The target was holo-[acyl-carrier-protein] synthase from Helicobacter.

Target sequence (residues cited without a prefix): MIEIGIDLVAIARFESFIQKFGEKGLLKFLNPQEITFIKTAQNAAGFWAAKEACSKALKCGISKELGFHDILISKSPKGAPLLTLKDEKMLYFNVSYLSLSISHDSGFAIAAVVANFNN

Starting antibody Fv (heavy chain H: and light chain L:, each numbered sequentially): VH: EVQLVESGGGLVQPGRSLRLSCTASGFTFSDYWMSWVRQAPGKGLEWVAEILTEDIDYHTEYAESVKGRFTISRDDSKSIVYLQMNSLRTEDTALYYCTREPDSGLDLDPSLHFYFDVWGKGTTVTVSS VL: DIQMTQSPSSVSASVGDRVTITCRASQSIYLDLNWYQQKPGKAPKLLIYAADNLESGVPSRFSGSGSGTDFTLTISSLQPEDFASYFCQQHYSYPYTFGGGTKVEME

The two are predicted to dock like this:
């Protein structure tokens, strides 16, 4: 079974957020390792959209069941963003793999997440 | 009532170790970020360390002056924050306060702000030969 | 590290006086400046957060202003209980740093 989630967010929202709260604000929705990939507000907006899209693909939204820190973003050797969950959440939601794409244009970041579930 | 009570201070010789405890009550301890702030006699305030919550794997940050010597930790089941202080130096002599940050939740609202809203009375650490 | 320069280091004043304390950050901290009051032998107490927001229970004679690098705490009409030390603190980035303090004392 396959499910999809999509999220769209204004980059300017994250420009203001980063200017006001810096690294500490990013820790509210990113793990420390993920912050190392953030060079711009566009990057942060993309990661936010990715985590929101993931929660929509899993049909739960960001909640106690699935928090921002349960969703893990990394990069492939060629720099492509990858997304997974903490091991216990992969089991809880019965997910086999997750696929992520992030794009940006005209002041917005968009992310799509496809979830494939175990039988 | 929200309270923070520090303990474990005392007189120790340079190079020795000491562990401070901060017992919290009156709030959901596991939801709050916690810090230690110190004040040397007749001096200003210096932030020492902070520990975050379980959802971010209890991430820690340290002032450069204590990094590698001090370890902050917490036990959510007992509502206690610890500060393990190793290799103590005379410049570590201070009144040590436990503080918390309000649980603001995660909302990208521009009104989100950070501050130390509750302080304990502190515990005195004196490092002297 | 963000350095917080607070002035003056002390103020001699009388009840009823207007007292102004300034705090300057070595780089922009936007609005992430807090003010604390500390009476002798007591823990610091939060007065103002995010530059100009009064904490609950703080008298309206206290006010804060500023943004970026320059910030001000004002006591419009000094009261006897206001003789204390005052500290600014940036909460924008690690390590969090405090100003050197301003002691407000009776003339």
């Amino acid at each position: 079974m396959i499910e999809i989630g999509i999220d769209l967010v204004a980059i300017a929202r994250f420009e203001s957020f980063i200017q006001k709260f810096g690294e500490k604000g990013l820790l509210k929705f990113l793990n420390p390792q993920e912050i190392t990939f953030i060079k711009t507000a566009q990057n942060a907006a993309g990661f936010w959209a990715a985590k929101e899209a993931c929660s929509k693909a899993l049909k739960c939204g960001i909640s106690k069941e699935l928090g921002f820190h349960d969703i893990l973003i990394s990069k492939s050797p060629k720099g492509a963003p990858l997304l997974t969950l903490k091991d216990e959440k992969m089991l809880y939601f019965n997910v086999s793999y997750l696929s992520l794409s992030i794009s940006h244009d005209s002041g917005f970041a968009i992310a799509a997440v496809v979830a494939n579930f175990n039988n | 009532e929200v309270q923070l009570v520090e303990s474990g201070g005392g007189l120790v010789q340079p190079g020795r170790s000491l562990r401070l405890s901060c017992t919290a009550s009156g709030f959901t301890f596991s939801d709050y970020w916690m810090s230690w702030v110190r004040q040397a006699p007749g001096k200003g305030l210096e932030w020492v360390a902070e520990i975050l919550t379980e959802d971010i794997d209890y991430h820690t940050e340290y002032a450069e002056s204590v990094k590698g010597r001090f370890t902050i930790s917490r036990d959510d089941s007992k509502s206690i924050v610890y500060l393990q202080m190793n290799s103590l130096r005379t410049e570590d002599t201070a009144l040590y306060y436990c503080t918390r940050e309000p649980d603001s939740g995660l909302d990208l609202d521009p009104s989100l702000h950070f501050y130390f809203d509750v302080w304990g009375k502190g515990t005195t650490v004196t490092v002297s030969s | 590290d963000i350095q917080m320069t607070q002035s003056p280091s002390s103020v001699s004043a009388s009840v009823g006086d207007r007292v102004t304390i300034t705090c300057r950050a070595s780089q922009s901290i936007y609005l992430d400046l807090n003010w604390y009051q500390q009476k002798p032998g007591k823990a610091p107490k939060l007065l103002i957060y995010a530059a100009d927001n009064l904490e609950s229970g703080v008298p309206s004679r206290f006010s804060g202003s500023g943004s970026g690098t320059d910030f001000t705490l004002t006591i419009s009409s000094l009261q006897p209980e206001d003789f204390a030390s005052y500290f600014c603190q940036q909460h924008y980035s690690y390590p969090y740093t405090f100003g050197g303090g301003t002691k407000v004392e009776m003339e």

All structures and effects on binding described here came from computational prediction, not from measurement.

## Variant 1: H:H113R

With H:H113R, the binder was predicted to hold the target more tightly. The histidine in CDR-H3 had only grazed F21, and the arginine found no steady partner. Elsewhere, L:Y92 gained a backbone hydrogen bond with E23, while H:D55 lost its hydrogen bond to H69. These contacts did not clearly explain the gain. The variant became the parent sequence, the basis for the next comparison.

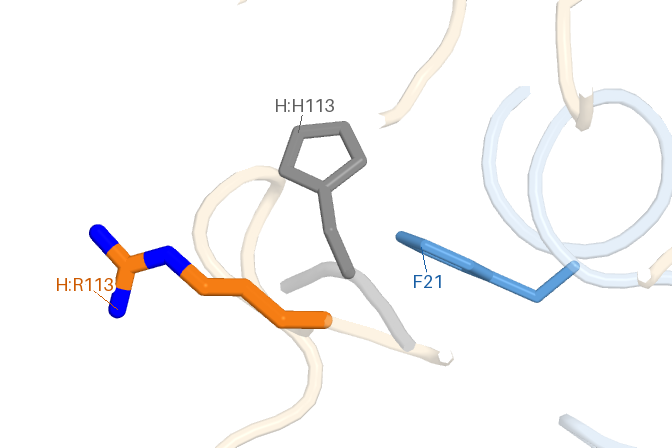
H:H113R near F21, with the old side chain in gray, the new one in orange and the target in blue. Each close-up shows one of several predicted models, with close polar atoms joined by dashes; the text counts only contacts that most of the models share.

## Variant 2: H:P110G and L:S93R

The complex bearing H:P110G and L:S93R was predicted to be tighter than that of the parent sequence. Both positions only brushed the target, before and after. However, H:D109 gained a salt bridge with R13, H:L106 reached W48, and H:D55 recovered its hydrogen bond to H69. Glycine may have let CDR-H3 settle differently, though neither substitution was tested alone. Both were kept.

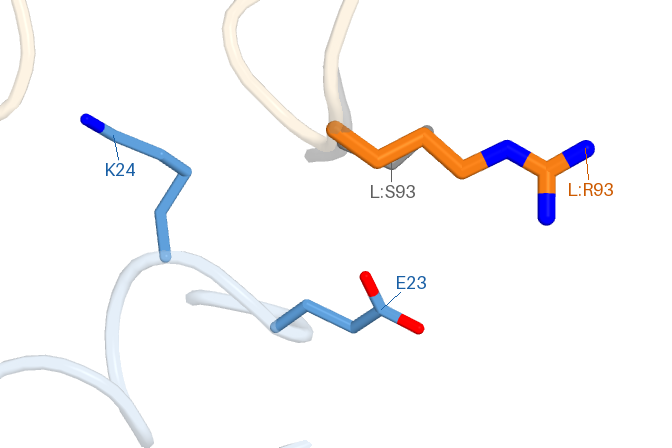
L:S93R beside target E23 and K24.

## Variant 3: H:D55L and H:D107W

In silico, H:D55L with H:D107W lowered affinity sharply. H:D55 had hydrogen-bonded to H69 and K86, while H:D107 had barely reached F17. Leucine cannot form side-chain hydrogen bonds and tryptophan needs far more room than aspartate, but the variant could not be placed reliably on the target, so the cause stayed uncertain. Both were dropped.

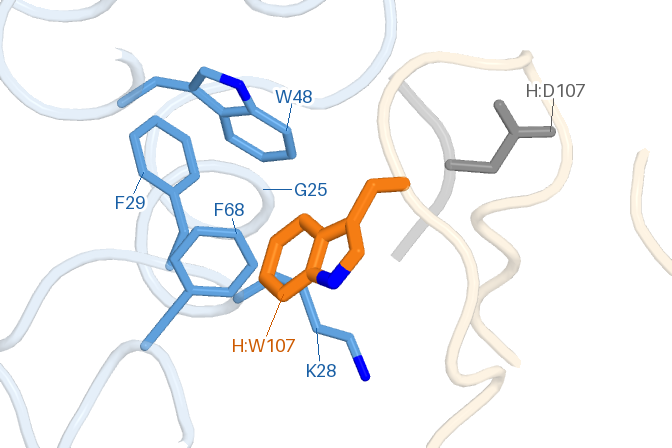
H:D107W with target G25, K28, F29, W48 and F68.

## Variant 4: H:W33I and H:G110M

The computed verdict on H:W33I with H:G110M was a probable loss in affinity. H:W33 had rested against K24 and K28, whereas isoleucine made no lasting contact. Methionine skimmed F21, just as glycine had. Losing a broad ring against the lysine stems was the likelier cost, despite a new salt bridge from H:D103 to K28. The parent sequence stood.

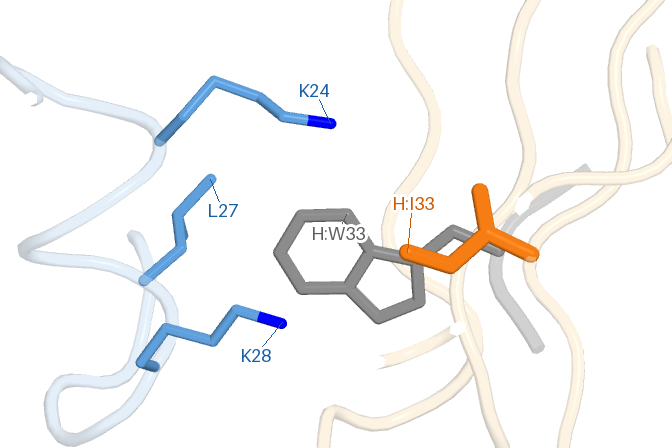
H:W33I near target K24, L27 and K28.

## Variant 5: L:Y92W and L:Y96A

Given L:Y92W and L:Y96A in CDR-L3, the antibody was expected to bind more tightly. Tryptophan kept the tyrosine's contact with G22, extended to I18, and formed backbone hydrogen bonds with E23 and K24. Alanine gave up the packing and hydrogen bond that L:Y96 had made with K24. Nearby, L:H91 met F21 and L:R93 formed a salt bridge with E23, suggesting that the whole loop sat better. Both were carried forward.

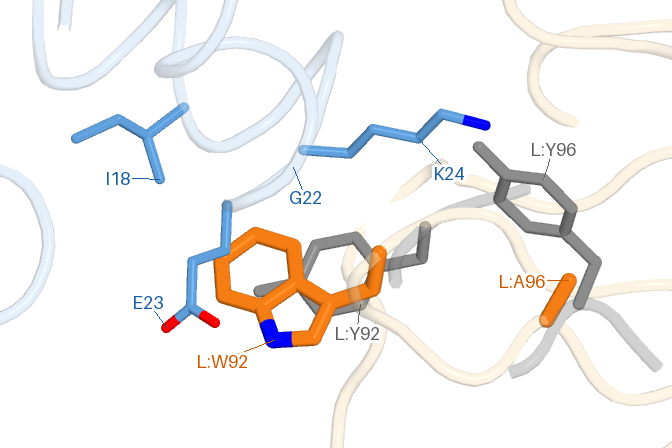
L:Y92W and L:Y96A with target I18, G22, E23 and K24.

## Variant 6: H:E101D, H:S104A, H:L106W and L:D32G

The modelled complex with H:E101D, H:S104A, H:L106W and L:D32G was about as tight as that of the parent sequence. H:D101 preserved the salt bridge to K24, and H:A104, like the serine, stayed off the target. H:W106 added F17 and F29 to the leucine's contacts, but L:G32 lost the aspartate's hydrogen bonds to the F21 and G22 backbone. Gains and losses may have cancelled, and none of the substitutions was kept.

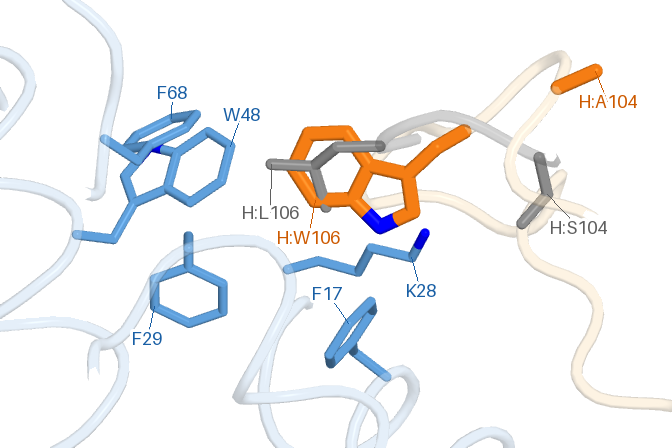
H:L106W and H:S104A with target F17, K28, F29, W48 and F68.

## Variant 7: L:L31K

In silico, L:L31K reduced affinity. The CDR-L1 leucine had lightly touched Q19, and lysine made no stable contact. Although L:H91 gained a hydrogen bond to K24, L:D32 lost one to the F21 backbone, H:F114 left F21 and H:W33 left L27. A positive charge may have suited this lysine-rich surface poorly. Leucine stayed.

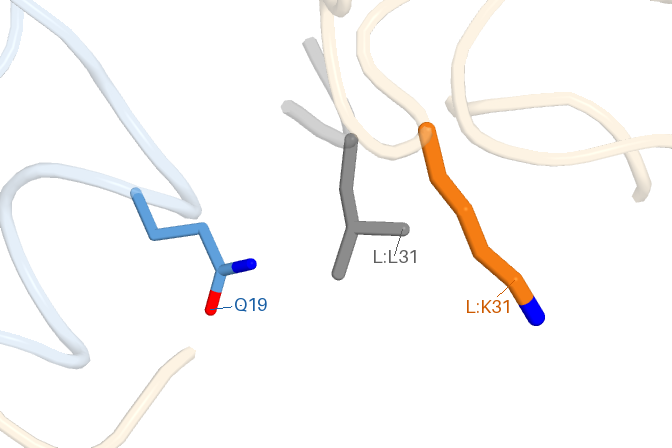
L:L31K near target Q19.

## Variant 8: H:E54K, H:L106Y, L:D52S and L:A96L

The prediction for H:E54K, H:L106Y, L:D52S and L:A96L was a probable gain in affinity. L:L96 lay against K24, which alanine had not reached. H:Y106 retained contact with K28 and F68 but not W48. Neither H:E54K nor L:D52S involved a steady contact, before or after.

Around them, H:L52 met L27, and K28 gained a salt bridge from H:D103 and a backbone hydrogen bond from H:G105. Better engagement of the target's lysines was a plausible reason, but no single substitution could be credited. All four entered the parent sequence.

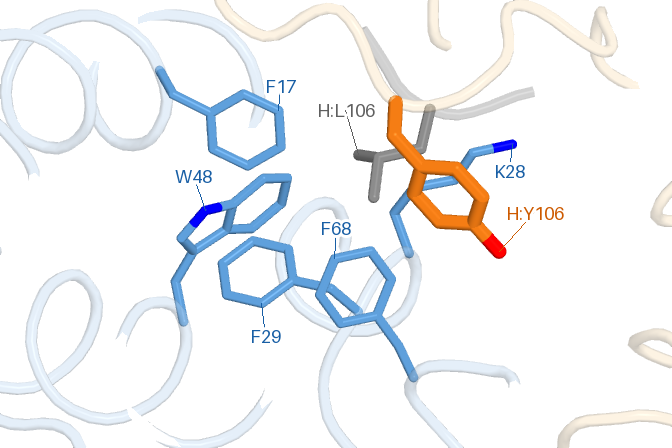
H:L106Y with target F17, K28, F29, W48 and F68.

## Variant 9: H:I56F, H:D57E, H:E101W and H:L112W

With H:I56F, H:D57E, H:E101W and H:L112W, predicted binding was far looser. H:I56 had nestled against L27, P32 and H69, and H:L112 against F17 and K28. H:D57 and H:E101 had formed salt bridges with K86 and K24, respectively. Every replacement was larger and one removed a charge, so crowding or a lost ion pair may have mattered, but no trustworthy structure emerged to check. All were discarded.

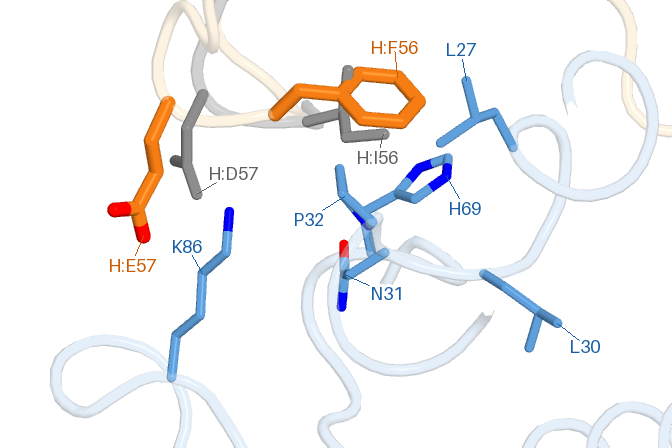
H:I56F and H:D57E with target residues including L27, P32, H69 and K86.

## Variant 10: H:D57N and L:D32M

The complex carrying H:D57N and L:D32M was predicted to be looser. Neutral asparagine lost the salt bridge to K86. Methionine still leaned on K20 and F21 but lacked the hydrogen bonds to the Q19 and G22 backbone. Either polar loss could have been responsible, and both aspartates were retained.

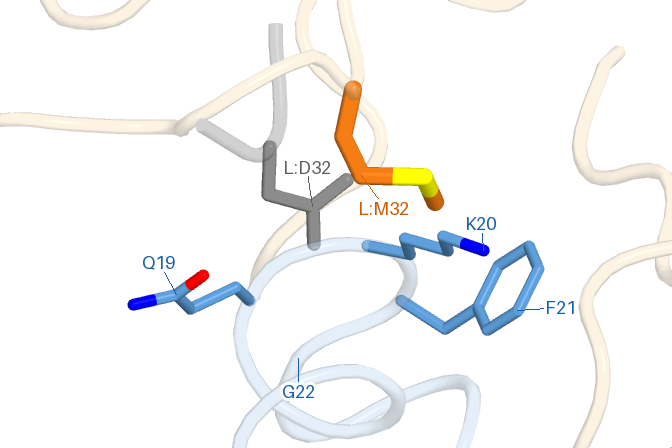
L:D32M beside target Q19, K20, F21 and G22.

## Variant 11: H:E50W and L:R93K

Computed affinity fell steeply with H:E50W and L:R93K. Tryptophan traded the glutamate's salt bridge with K24 for contact with L27. Lysine, though still positive, did not reproduce the arginine's packing or salt bridge with E23. Broken charge pairs at these neighbouring target residues probably contributed, and the parent sequence was unchanged.

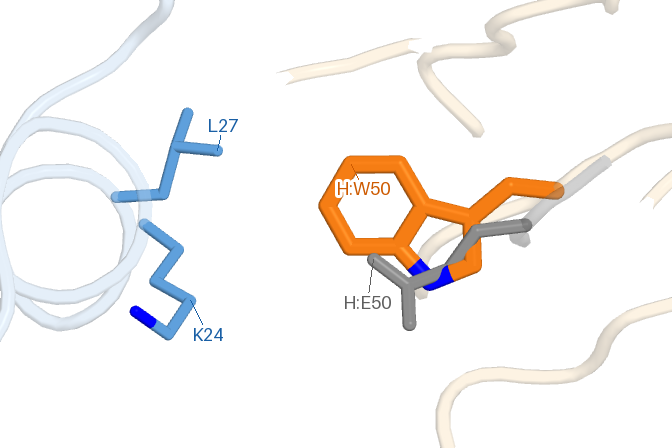
H:E50W near target K24 and L27.

## Variant 12: H:L52W, H:H59V, H:E101Y and L:H91Q

The computational call on H:L52W, H:H59V, H:E101Y and L:H91Q was a large loss in affinity. H:L52 had touched L27, and H:H59 had touched P32. K24 had been held by a salt bridge from H:E101 and a hydrogen bond from L:H91. Disturbing that network was a possible cause, but the binding mode was too uncertain to reveal new contacts. Nothing was kept.

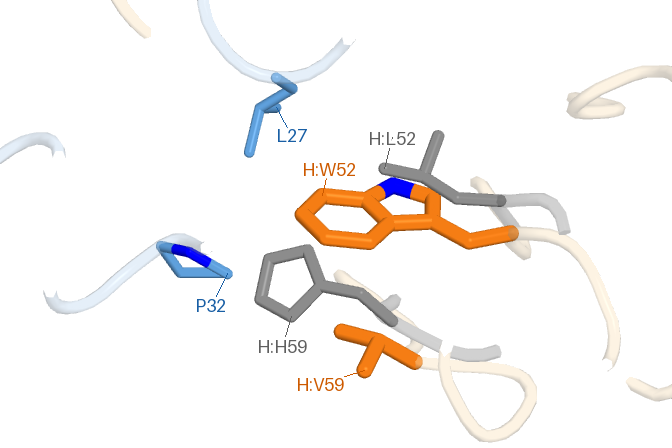
H:L52W and H:H59V, overlaid on the pose of the parent sequence, with target L27 and P32.

## Variant 13: H:I56L, H:Y106R, L:Y30F and L:Y94N

Bearing H:I56L, H:Y106R, L:Y30F and L:Y94N, the antibody was expected to bind much more loosely. H:L56 kept H69 but exchanged L27 and P32 for N31, and H:R106 left K28 and F68 for I62. L:N94 hydrogen-bonded to K24 but lost L27, while L:F30 still touched Q19. Poorer cover of the target's hydrophobic residues was a reasonable explanation. The variant was set aside.

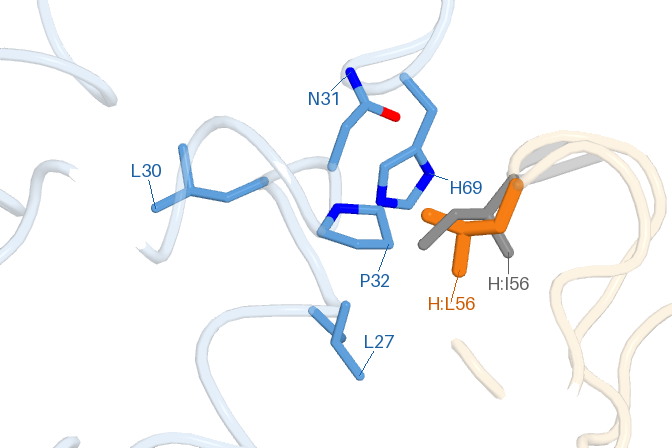
H:I56L with target L27, L30, N31, P32 and H69.

## Variant 14: L:L31I

The complex with L:L31I was predicted to be about as tight as before. Isoleucine matched the leucine's packing against Q19 and K20 and its backbone hydrogen bond with Q19, as might be expected of so similar a side chain. The parent sequence kept leucine.

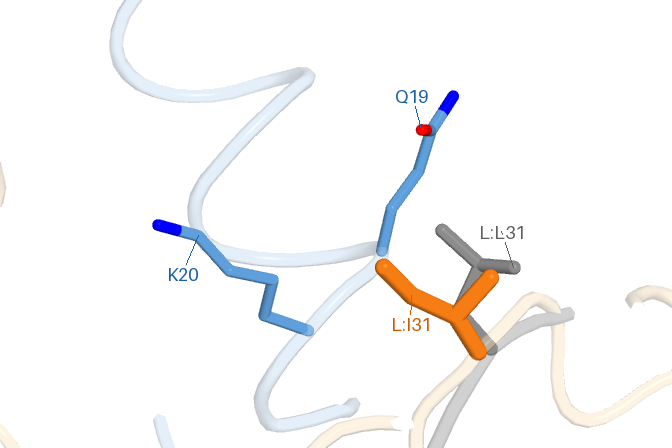
L:L31I beside target Q19 and K20.

## Variant 15: H:G105W

In silico, H:G105W weakened binding. The glycine backbone had hydrogen-bonded to K28, whereas tryptophan found no steady contact. K28 also lost its salt bridge with H:D103 and its contact with H:Y106, suggesting that the bulky residue distorted this stretch of CDR-H3. Glycine remained.

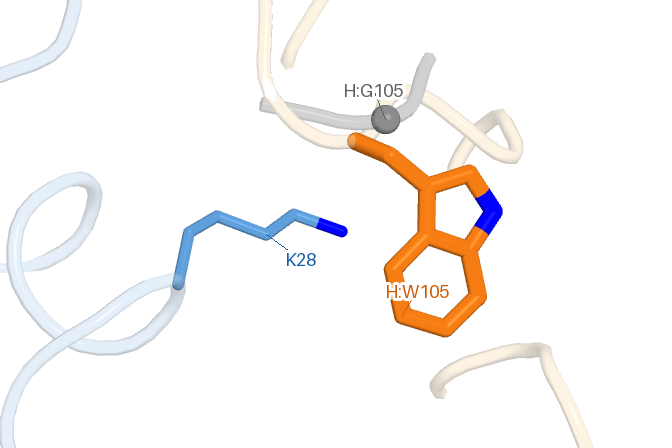
H:G105W near target K28.

## Variant 16: L:D32I and L:R93S

For L:D32I with L:R93S, the prediction was a large drop in affinity. Isoleucine, like methionine earlier, kept contact with K20 and F21 but lost the hydrogen bonds to Q19 and G22. Serine touched E23 without the arginine's salt bridge. Packing alone apparently could not stand in for these polar interactions, and neither substitution was adopted.

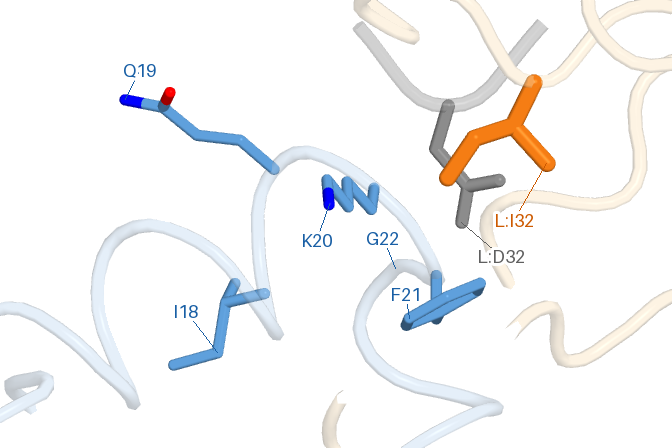
L:D32I with target I18, Q19, K20, F21 and G22.

## Variant 17: H:I56T and H:L108G

With H:I56T and H:L108G, the binder's predicted hold was far weaker. Threonine retained H69 but lost L27 and P32. Glycine left nothing where leucine had met F14, F17 and W48. Both substitutions removed hydrophobic contact, the probable cause, and both were rejected.

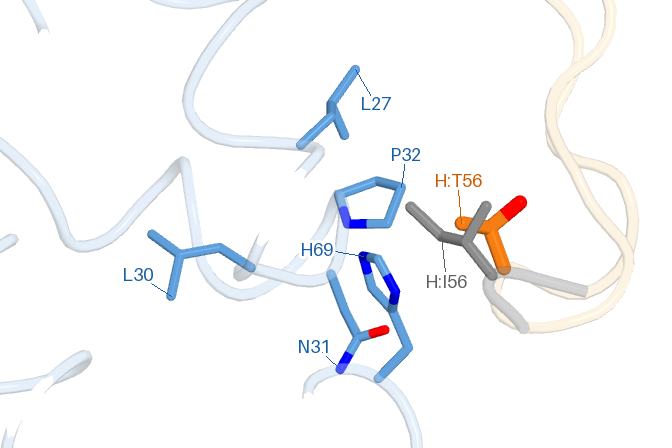
H:I56T with target L27, L30, N31, P32 and H69.

## What the predictions favored

The best design was variant 8, with much stronger predicted binding than the start and a confidently modelled interface. It carried H:E54K, H:L106Y, H:P110G, H:H113R, L:D52S, L:Y92W, L:S93R and L:Y96L.

Final sequence: VH: EVQLVESGGGLVQPGRSLRLSCTASGFTFSDYWMSWVRQAPGKGLEWVAEILTKDIDYHTEYAESVKGRFTISRDDSKSIVYLQMNSLRTEDTALYYCTREPDSGYDLDGSLRFYFDVWGKGTTVTVSS VL: DIQMTQSPSSVSASVGDRVTITCRASQSIYLDLNWYQQKPGKAPKLLIYAASNLESGVPSRFSGSGSGTDFTLTISSLQPEDFASYFCQQHWRYPLTFGGGTKVEME

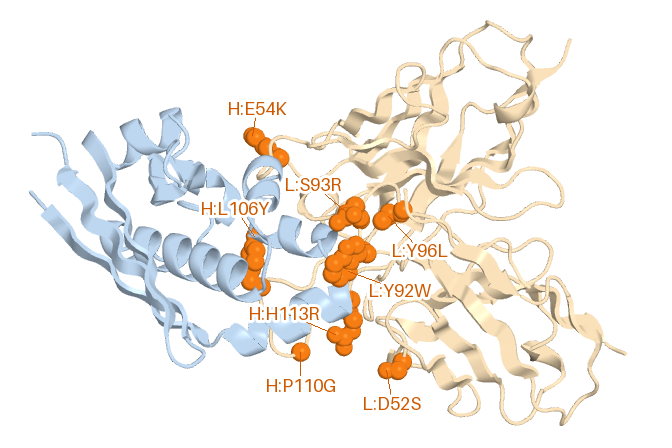
The final complex, with the target in pale blue, the binder in pale orange and side chains that differ from the start as orange spheres.

Most substitutions came in groups, so the lessons for single positions are largely inferences. The predictions favored well-placed counter-charges: acids at H:50 and H:101 for K24, H:103 for K28, H:109 for R13 and H:57 for K86, with arginine at L:93 for E23. They also favored hydrogen bonds to the target backbone from Q19 to K24, supplied by an aliphatic residue at L:31, aspartate at L:32, histidine at L:91 and tryptophan at L:92.

For nonpolar contact, the preferred set was tryptophan at H:33 against L27 and K28, isoleucine at H:56 against L27 and P32, and leucine at H:108 against F14, F17 and W48. A leucine or aromatic residue at H:106 covered F68, beside a glycine at H:105 whose backbone reached K28.

The predictions argued against replacing the interface's charged residues with neutral ones, trimming its hydrophobic anchors, putting lysine at L:31 or adding bulk at H:105.